Engineer: The target is a YdhG-like domain-containing protein, with this sequence: MADPEDVEREKAERAERAAYHVDADRKRRERESAKAQVLVDAFVASAREAGFPTEELTAKPWSGSGRYRTGVQGWYLRRDLSIGVGTDGGYYVLVTAPQRFGRWRSVALEPSPPPLQVGAGARDGESIALDALLKLRLDAGPTFT

The starting minibinder is: SREEILEGVKRLKELIELSGEQAYDEFLKQAKEAAEEFADEFPKIGKAIREKVIEYYENGELEKAIKLLEKLIYILEQ

In silico complex, binder last:
């Protein structure tokens, strides 16, 4: 018969390992976002050096139609307008809650931590490394949309 | 309403697709809120989000999370 003190000790040790892994996963994600941010910063520098025109990024509501102005100047990274990079160095997911007072059609978006892989888990292997996506965007030139 | 639930599920899918694991806290917050909101009208969908979508995401199984969200979208569109 297992000693009750041994059972409680083993439970405590398992809880510590679980907490350690949760913290390690968070730190890994933070390190990955920091690496991705370096790539985004380099993209901003390259786009500015090459003279790519900026435009106001707009966000799509998850319900309804149309797009919302964000006040962020930058460059779209995909032709479906789903993500962009601001001149402020931010990575923006261009999706937002619908606004009830549509006459203004604007929203304040905050940047998201950038991923190293865009489209991870998307259907049929549509994922792409962020650095590859940024290189494709730079290669596409100053006119993109 | 059913349209609001459908758009919420689509939002969860887009968060995974565009941010991966990097929007971890935001995804979990929104997924838990969606599961609670859905439970009254669509208890099976709420349960699937609470028990399976979140578990897949926390384990880094993003493809499985997306495939399940796609099934939920299909159901809601019928």
């Amino acid at each position: 018969m297992a000693d009750p003190e041994d059972v409680e000790r083993e439970k405590a040790e398992r809880a510590e390992r679980a907490a350690y892994h949760v913290d390690a996963d968070r730190k890994r994600r933070e390190r990955e976002s920091a690496k991705a941010q370096v790539l985004v910063d380099a993209f901003v520098a390259s786009a500015r050096e090459a003279g790519f025109p900026t435009e106001e990024l707009t966000a799509k509501p998850w319900s309804g139609s149309g797009r919302y102005r964000t006040g962020v100047q930058g460059w779209y990274l995909r032709r479906d307008l789903s993500i962009g990079v601001g001149t402020d160095g931010g990575y923006y997911v261009l999706v937002t809650a619908p606004q009830r007072f549509g006459r203004w059609r604007s929203v304040a978006l905050e940047p998201s931590p950038p991923p190293l892989q865009v489209g991870a888990g998307a259907r049929d292997g549509e994922s792409i490394a962020l650095d590859a996506l940024l290189k494709l965007r730079l290669d596409a030139g100053p006119t993109f949309t | 309403s059913r349209e609001e639930i459908l758009e919420g599920v689509k939002r969860l899918k887009e968060l995974i697709e565009l941010s991966g694991e990097q929007a971890y806290d935001e995804f979990l917050k929104q997924a838990k809120e969606a599961a609670e909101e859905f439970a009254d009208e669509f208890p099976k969908i709420g349960k699937a989000i609470r028990e399976k979508v979140i578990e897949y995401y926390e384990n880094g199984e993003l493809e499985k999370a997306i495939k399940l969200l796609e099934k939920l979208i299909y159901i809601l569109e019928q």

Analyst: Every verdict on binding here comes from a prediction, so structures and outcomes alike are computed rather than measured.

Engineer: The first step is E7K, in the binder's first helix. Is that a stronger or a weaker candidate?

Analyst: Weaker, by prediction, so the starting design remains the baseline. Binder Glu7 rests against Trp62 and Ser63 in a target loop. Lysine reverses the charge there, but the variant has no reliable pose to show what follows.

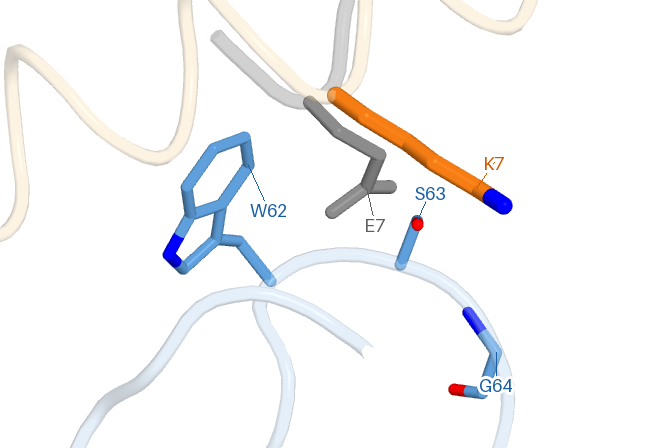
E7K is overlaid on the earlier pose, with the old side chain gray, the new one orange, and target Trp62, Ser63 and Gly64 blue. These views use one predicted model apiece and draw its polar contacts as dashes; the text goes by what most predictions agree on, which may be fewer bonds.

Engineer: Does L18Y in helix 1, with E70K in helix 4, weaken the interaction?

Analyst: Yes, predicted binding falls sharply. Binder Leu18 nestles against target Ser82, Ile83 and Val93, with a backbone hydrogen bond to Tyr91, while binder Glu70 has no steady partner. Tyrosine may be too bulky for that patch, but the variant cannot be placed confidently, and either mutation could be responsible.

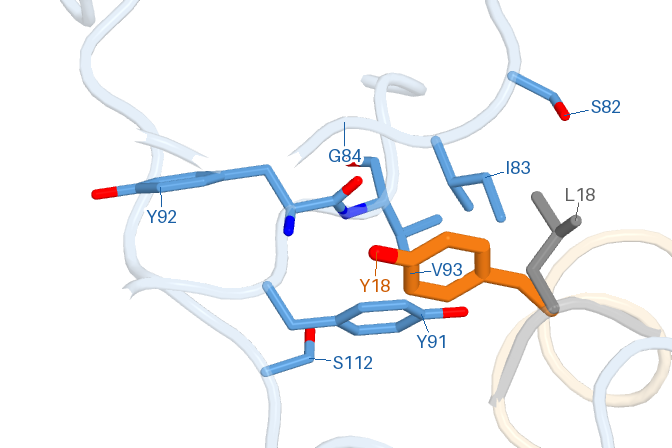
L18Y is laid onto the earlier pose among target Ser82, Ile83, Tyr91 and Val93.

Engineer: Would you keep or drop E17Q in helix 1, combined with L62Y and I66L in helix 4?

Analyst: Drop it; binding is expected to suffer. Binder Glu17 makes a backbone-to-backbone hydrogen bond with target Gly119, and binder Leu62 and Ile66 lie against target Ala120 and Gly121. Packing so near the target's main chain may be sensitive to shape, though the new arrangement is too uncertain to tell.

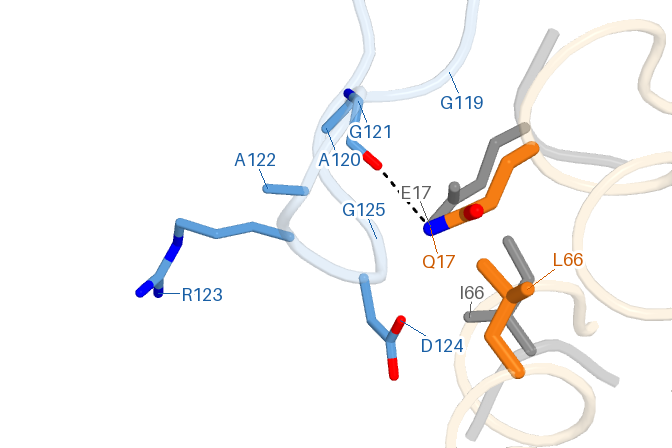
E17Q and I66L appear beside the target stretch from Gly119 to Gly125.

Engineer: Would swapping the baseline for E7N plus I66A improve our hit?

Analyst: No, it is a large predicted setback. The pair alters both the contact with target Trp62 and Ser63 and the one with target Gly121. Both new side chains are shorter, but no dependable pose emerges, and this step cannot separate their effects.

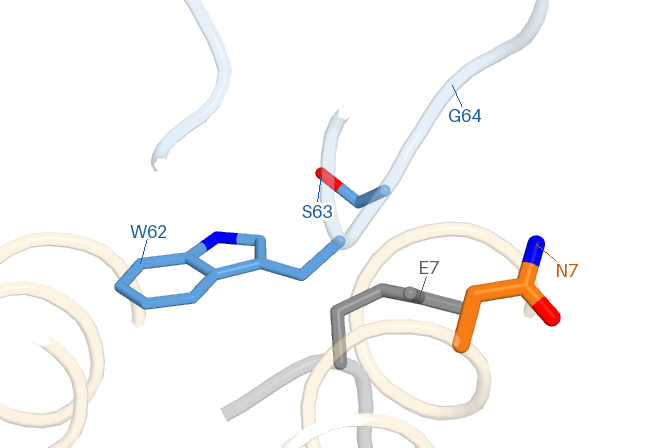
E7N is shown near target Trp62, Ser63 and Gly64.

Engineer: Does E63L, in helix 4, make a stronger or a weaker candidate?

Analyst: Neither; it is predicted to be about equivalent, and the baseline stays. Leucine touches target Gly121 as glutamate does, so the charge seems dispensable. The pose shifts, bringing binder Gln22 against target Arg29 and taking binder Leu62 off target Ala120.

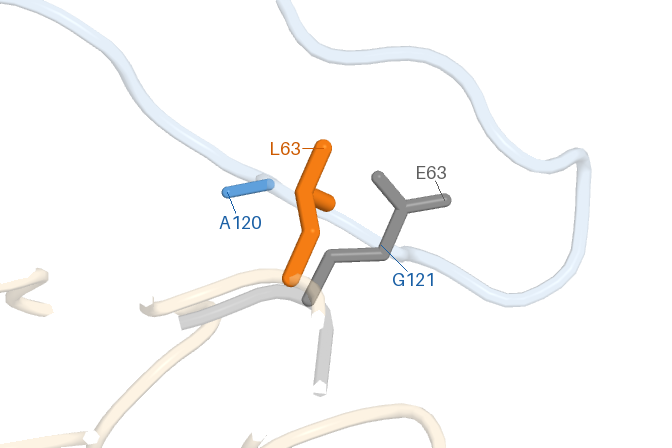
E63L is shown with target Ala120 and Gly121.

Engineer: Do R11F and E14L in helix 1, with A34I in helix 2, weaken the interaction?

Analyst: No, the modelled interaction tightens greatly, and this becomes the baseline. Binder Phe11 keeps arginine's contact with target Trp62 and adds Val95. Binder Leu14 settles against that valine, which glutamate only grazed, and binder Ile34 reaches target Trp62, where alanine had no steady contact. Together they plausibly shield these nonpolar loop residues from water, though none can take the credit alone.

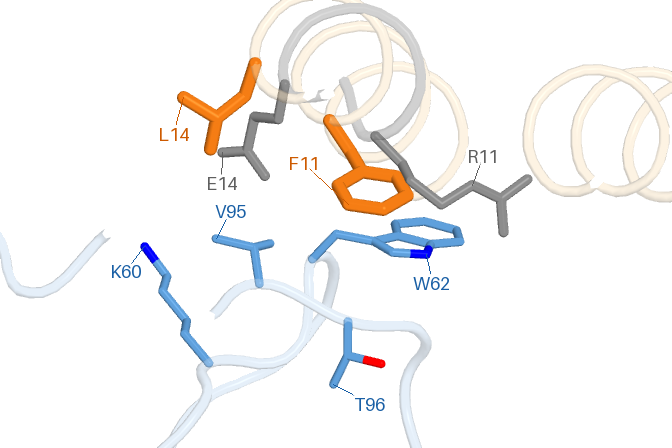
R11F and E14L are shown with target Lys60, Trp62, Val95 and Thr96.

Engineer: Would you keep or drop F11L with E70Q?

Analyst: Drop it; computed binding suffers badly. Binder Leu11 still meets target Trp62 but misses Val95, and binder Glu7 and Ile34 lose their packing against the tryptophan. Binder Gln70 also gives up the salt bridge that glutamate makes with target Arg123 in this baseline. Either loss could matter.

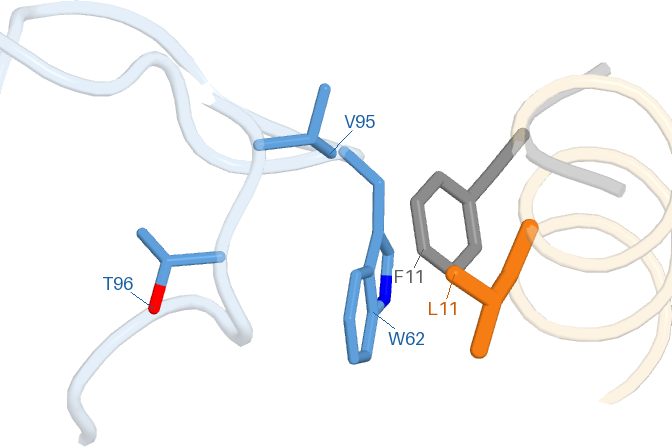
F11L is shown beside target Trp62, Val95 and Thr96.

Engineer: Would G8E in helix 1, with Q22W in the following loop, improve on the baseline?

Analyst: No, the prediction is a major setback. Binder Gln22 fits against target Arg29 and Pro113 through Pro115, whereas Trp22 lies on target Ala45 and Glu49 in a different pose. Binder position 8 moves from the edge of target Trp62 to salt bridges with Arg31 and Lys35. One or both larger side chains may not fit the original arrangement.

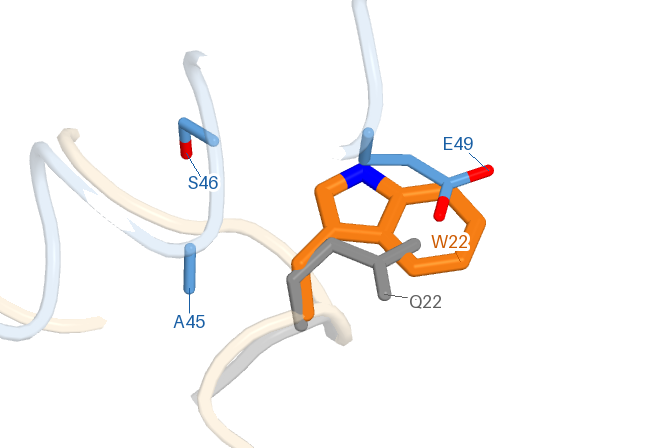
Q22W is shown near target Ala45, Ser46 and Glu49, with the old binder laid onto the new pose.

Engineer: Is I66G a stronger or a weaker candidate?

Analyst: Much weaker, the prediction suggests. Isoleucine leans on target Gly121, which the new glycine hardly reaches. Elsewhere, binder Ile34 leaves target Trp62, and binder Glu21 nears the like-charged target Glu32. Glycine removes packing surface and tends to destabilize helices, so helix 4 may also lose support.

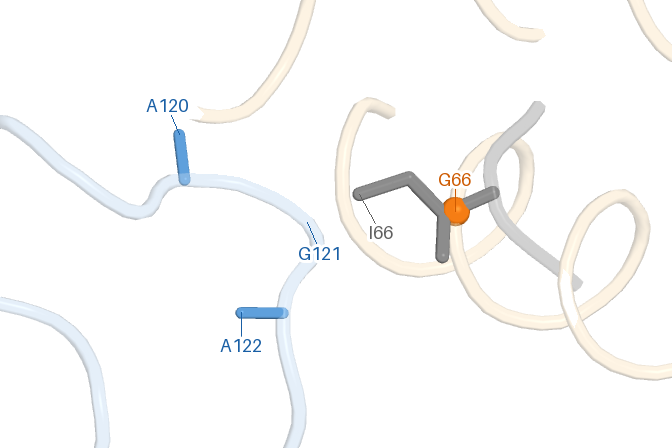
I66G is shown opposite target Ala120, Gly121 and Ala122.

Engineer: Does E7N alone weaken the interaction?

Analyst: No, it is predicted to tighten, and Asn7 joins the baseline. Asparagine stays against target Trp62 but gives up glutamate's packing and hydrogen bond with Ser63, so the contacts don't explain the gain. A small neutral residue may suit this spot better than glutamate or lysine. It also casts suspicion on I66A in the earlier pair, although the baseline has changed.

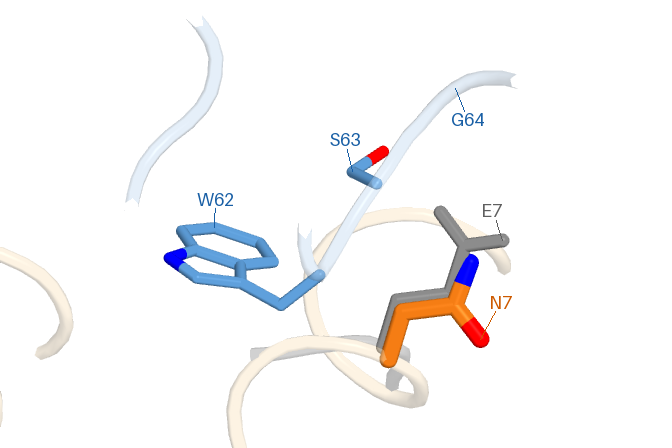
E7N appears alongside target Trp62, Ser63 and Gly64.

Engineer: Would you keep I16E in helix 1, with Y24I and F38Y in helix 2?

Analyst: Drop them; predicted binding is far poorer. Binder Tyr24 lies against target Arg29, while binder Ile16 and Phe38 only skim target Ala120 and Trp62, respectively. Losing an aromatic face beside arginine could hurt, as could making hydrophobic positions more polar, but there is no trustworthy pose to decide from.

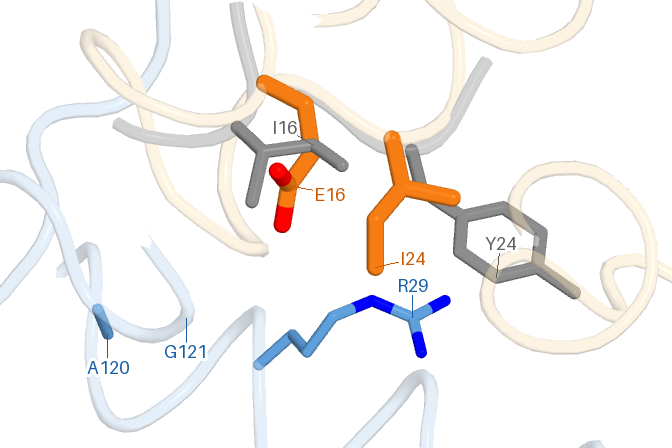
Y24I and I16E are shown with target Arg29, Ala120 and Gly121.

Engineer: Would swapping the baseline for Q22T plus E70V improve our hit?

Analyst: Yes, it is a predicted improvement, and both carry forward. Binder Thr22 keeps the contact with target Pro113 through Pro115. It trades glutamine's hydrogen bonds to target Glu32 and Ser33 for packing, and hydrogen-bonds to the Pro113 backbone, which may suit a compact hydroxyl side chain. Binder Val70 merely brushes target Asp124, but its share is unresolved. Meanwhile, binder Phe38 gains target Trp62, and binder Ile66 leaves target Gly121.

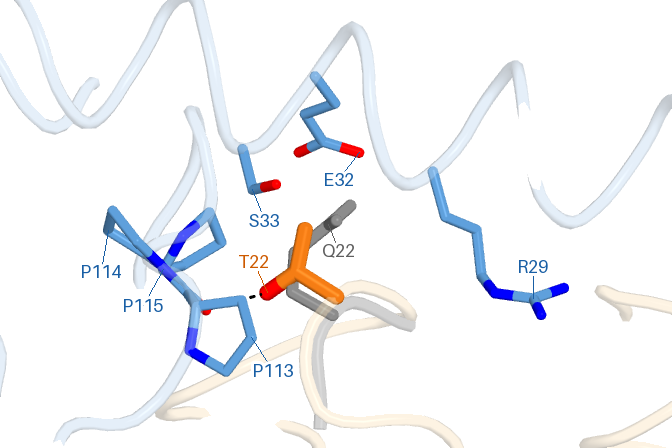
Q22T is shown among target Arg29, Glu32, Ser33 and Pro113 through Pro115.

Engineer: Is E4Y in helix 1, with Q30I in helix 2, stronger or weaker?

Analyst: Far weaker, as modelled. Binder Tyr4 presses on target Trp62 and Ser63, which glutamate scarcely met, while position 30 loses its faint contacts. Binder Phe38 comes off target Trp62, and binder Phe11 off target Thr96. The added ring may compete with existing packing, though Q30I could also contribute.

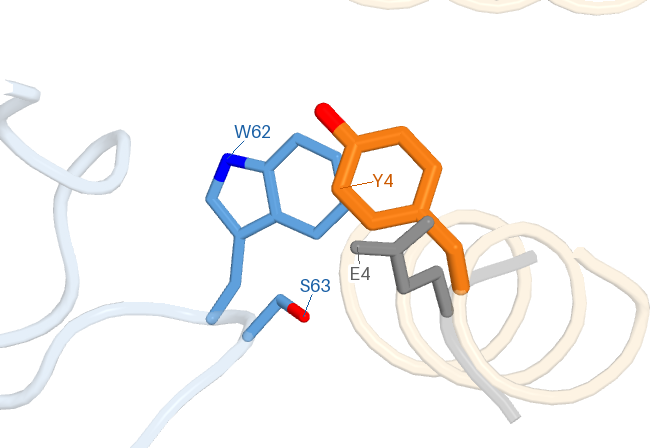
E4Y is shown beside target Trp62 and Ser63.

Engineer: Do K13Y in helix 1, A23Y in the loop and I75L in helix 4 weaken the interaction?

Analyst: Yes, severely, in the prediction. Binder Tyr13 exchanges lysine's salt bridge with target Asp124 for packing and a hydrogen bond to the backbone of Arg123. Binder Tyr23 spreads over target Val93, Ser112 and Pro113, where alanine made little contact, and binder Leu75 stays outside the interface. The additions may not repay the lost salt bridge, or binder Phe38 leaving target Trp62.

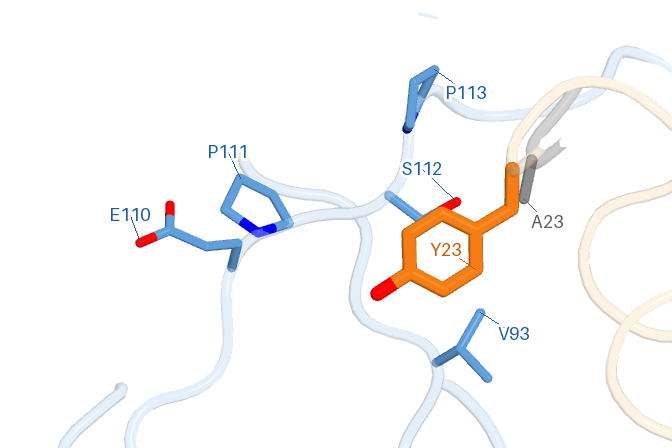
A23Y is shown with target Val93 and Glu110 through Pro113.

Engineer: Would you keep or drop E21Y, in the same binder loop?

Analyst: Either way; predicted binding hardly shifts, so Glu21 stays. Tyrosine preserves the contact with target Arg29 but loses the salt bridge to Arg28. That bridge seems dispensable, or else the ring compensates for it.

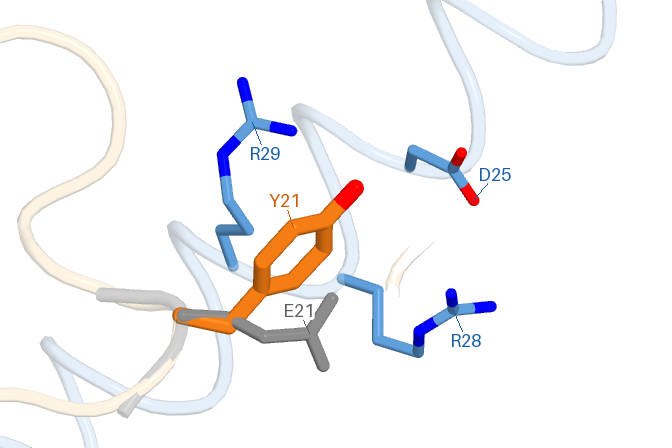
E21Y is shown near target Asp25, Arg28 and Arg29.

Engineer: Would K13Y by itself improve on the baseline?

Analyst: No, it is a large computed setback, with no reliable pose. Tyrosine cannot replace the charge pairing of binder Lys13 with target Asp124. Lysine may also offset repulsion between that aspartate and binder Glu17. This mutation could be enough to account for the earlier triple's result.

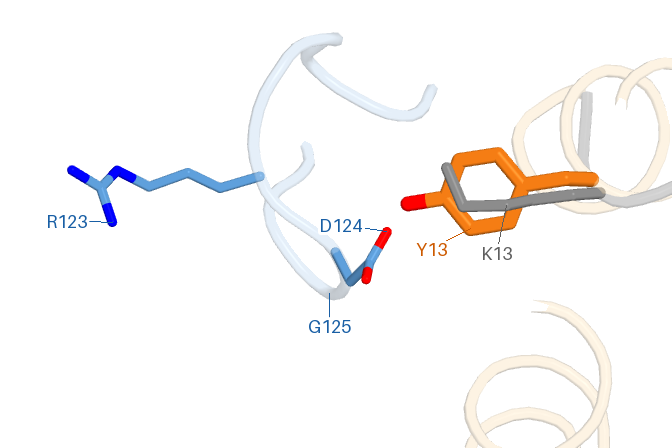
K13Y is overlaid on the earlier pose beside target Arg123, Asp124 and Gly125.

Engineer: Is L18K with E21S a stronger or a weaker candidate?

Analyst: Weaker, by prediction. Binder Lys18 still meets target Ile83, Tyr91 and Val93, but loses Ser82 and brings a positive charge close to Arg78. Binder Ser21 keeps target Arg29 and loses the Arg28 bridge. Since E21Y tolerates that loss, lysine in a largely nonpolar patch is the likelier cause, though it isn't isolated.

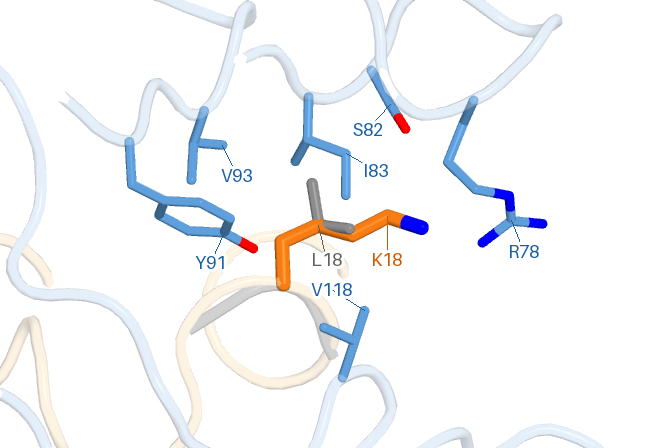
L18K is shown among target Arg78, Ser82, Ile83, Tyr91 and Val93.

Engineer: Does F11I weaken the interaction?

Analyst: Yes, the modelled interaction weakens greatly. Isoleucine retains target Trp62 and Val95 but no longer reaches Thr96. Along with the variant containing F11L, this suggests that hydrophobicity alone is insufficient, and that the site favors phenylalanine's reach and flat ring.

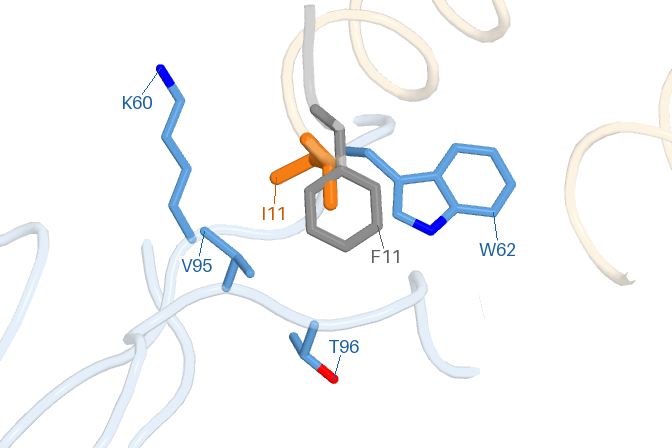
F11I is shown with target Lys60, Trp62, Val95 and Thr96.

Engineer: Would you keep or drop I34W with F38T, both in helix 2?

Analyst: Drop it; expected binding suffers heavily. Both original residues lean on target Trp62. Binder Trp34 instead meets target Pro98 and Arg100, and binder Thr38 has no steady partner. The pose shifts, and binder Leu18 loses target Ser82. The pair seems to dismantle the cluster around the target's tryptophan.

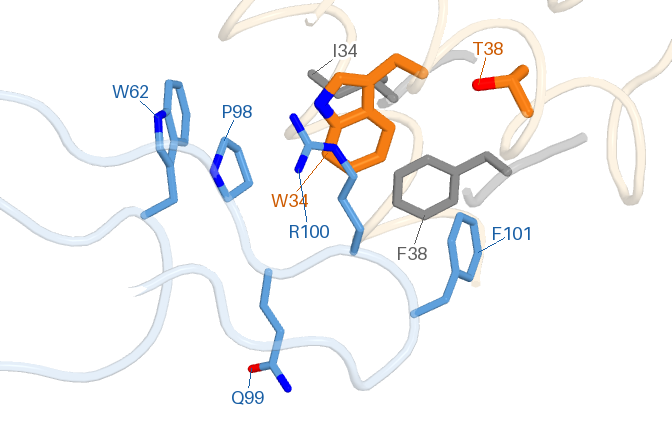
I34W and F38T are shown with target Trp62 and Pro98 through Phe101.

Engineer: Which design is best overall?

Analyst: The one carrying E7N, R11F, E14L, Q22T, A34I and E70V. It is predicted to bind far better than the start, with a confidently modelled interface. Its sequence is: SREEILNGVKFLKLLIELSGETAYDEFLKQAKEIAEEFADEFPKIGKAIREKVIEYYENGELEKAIKLLVKLIYILEQ

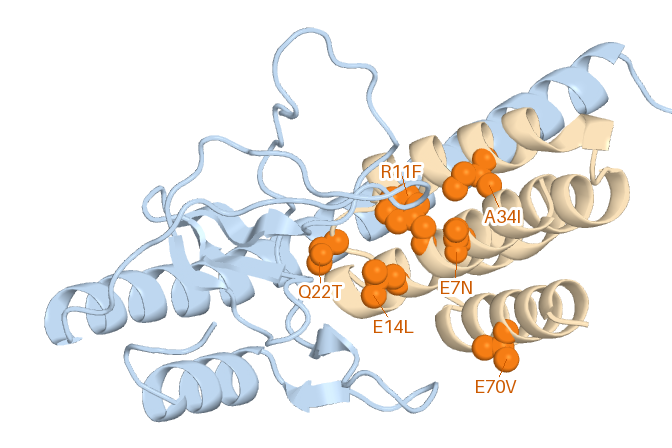
The whole final complex shows the target in pale blue and the binder in pale orange, with side chains that differ from the start as orange spheres.

Engineer: What does this target want from a binder?

Analyst: The predictions favor a hydrophobic cluster around target Trp62 and Val95. The binder supplies an aromatic Phe11, supported by Leu14, Ile34 and Phe38, with a small neutral Asn7 alongside. They also favor a positive binder Lys13 opposite target Asp124, an aliphatic binder Leu18 against target Ile83 and Val93, and a compact binder Thr22 by the target's prolines, though the last two preferences rest on combined mutations. Binder Glu17 adds a backbone hydrogen bond to target Gly119, and binder Tyr24 covers target Arg29.

On the binder, positions 21 and 63 show some freedom. The predictions argue against aliphatic replacements at 11, tyrosine at 13, lysine at 7 and glycine at 66, and less directly against charge at 18 or bulky rings at 4, 18, 22 and 34. Extra contacts tend not to help predicted binding when they come at the expense of the packing around target Trp62.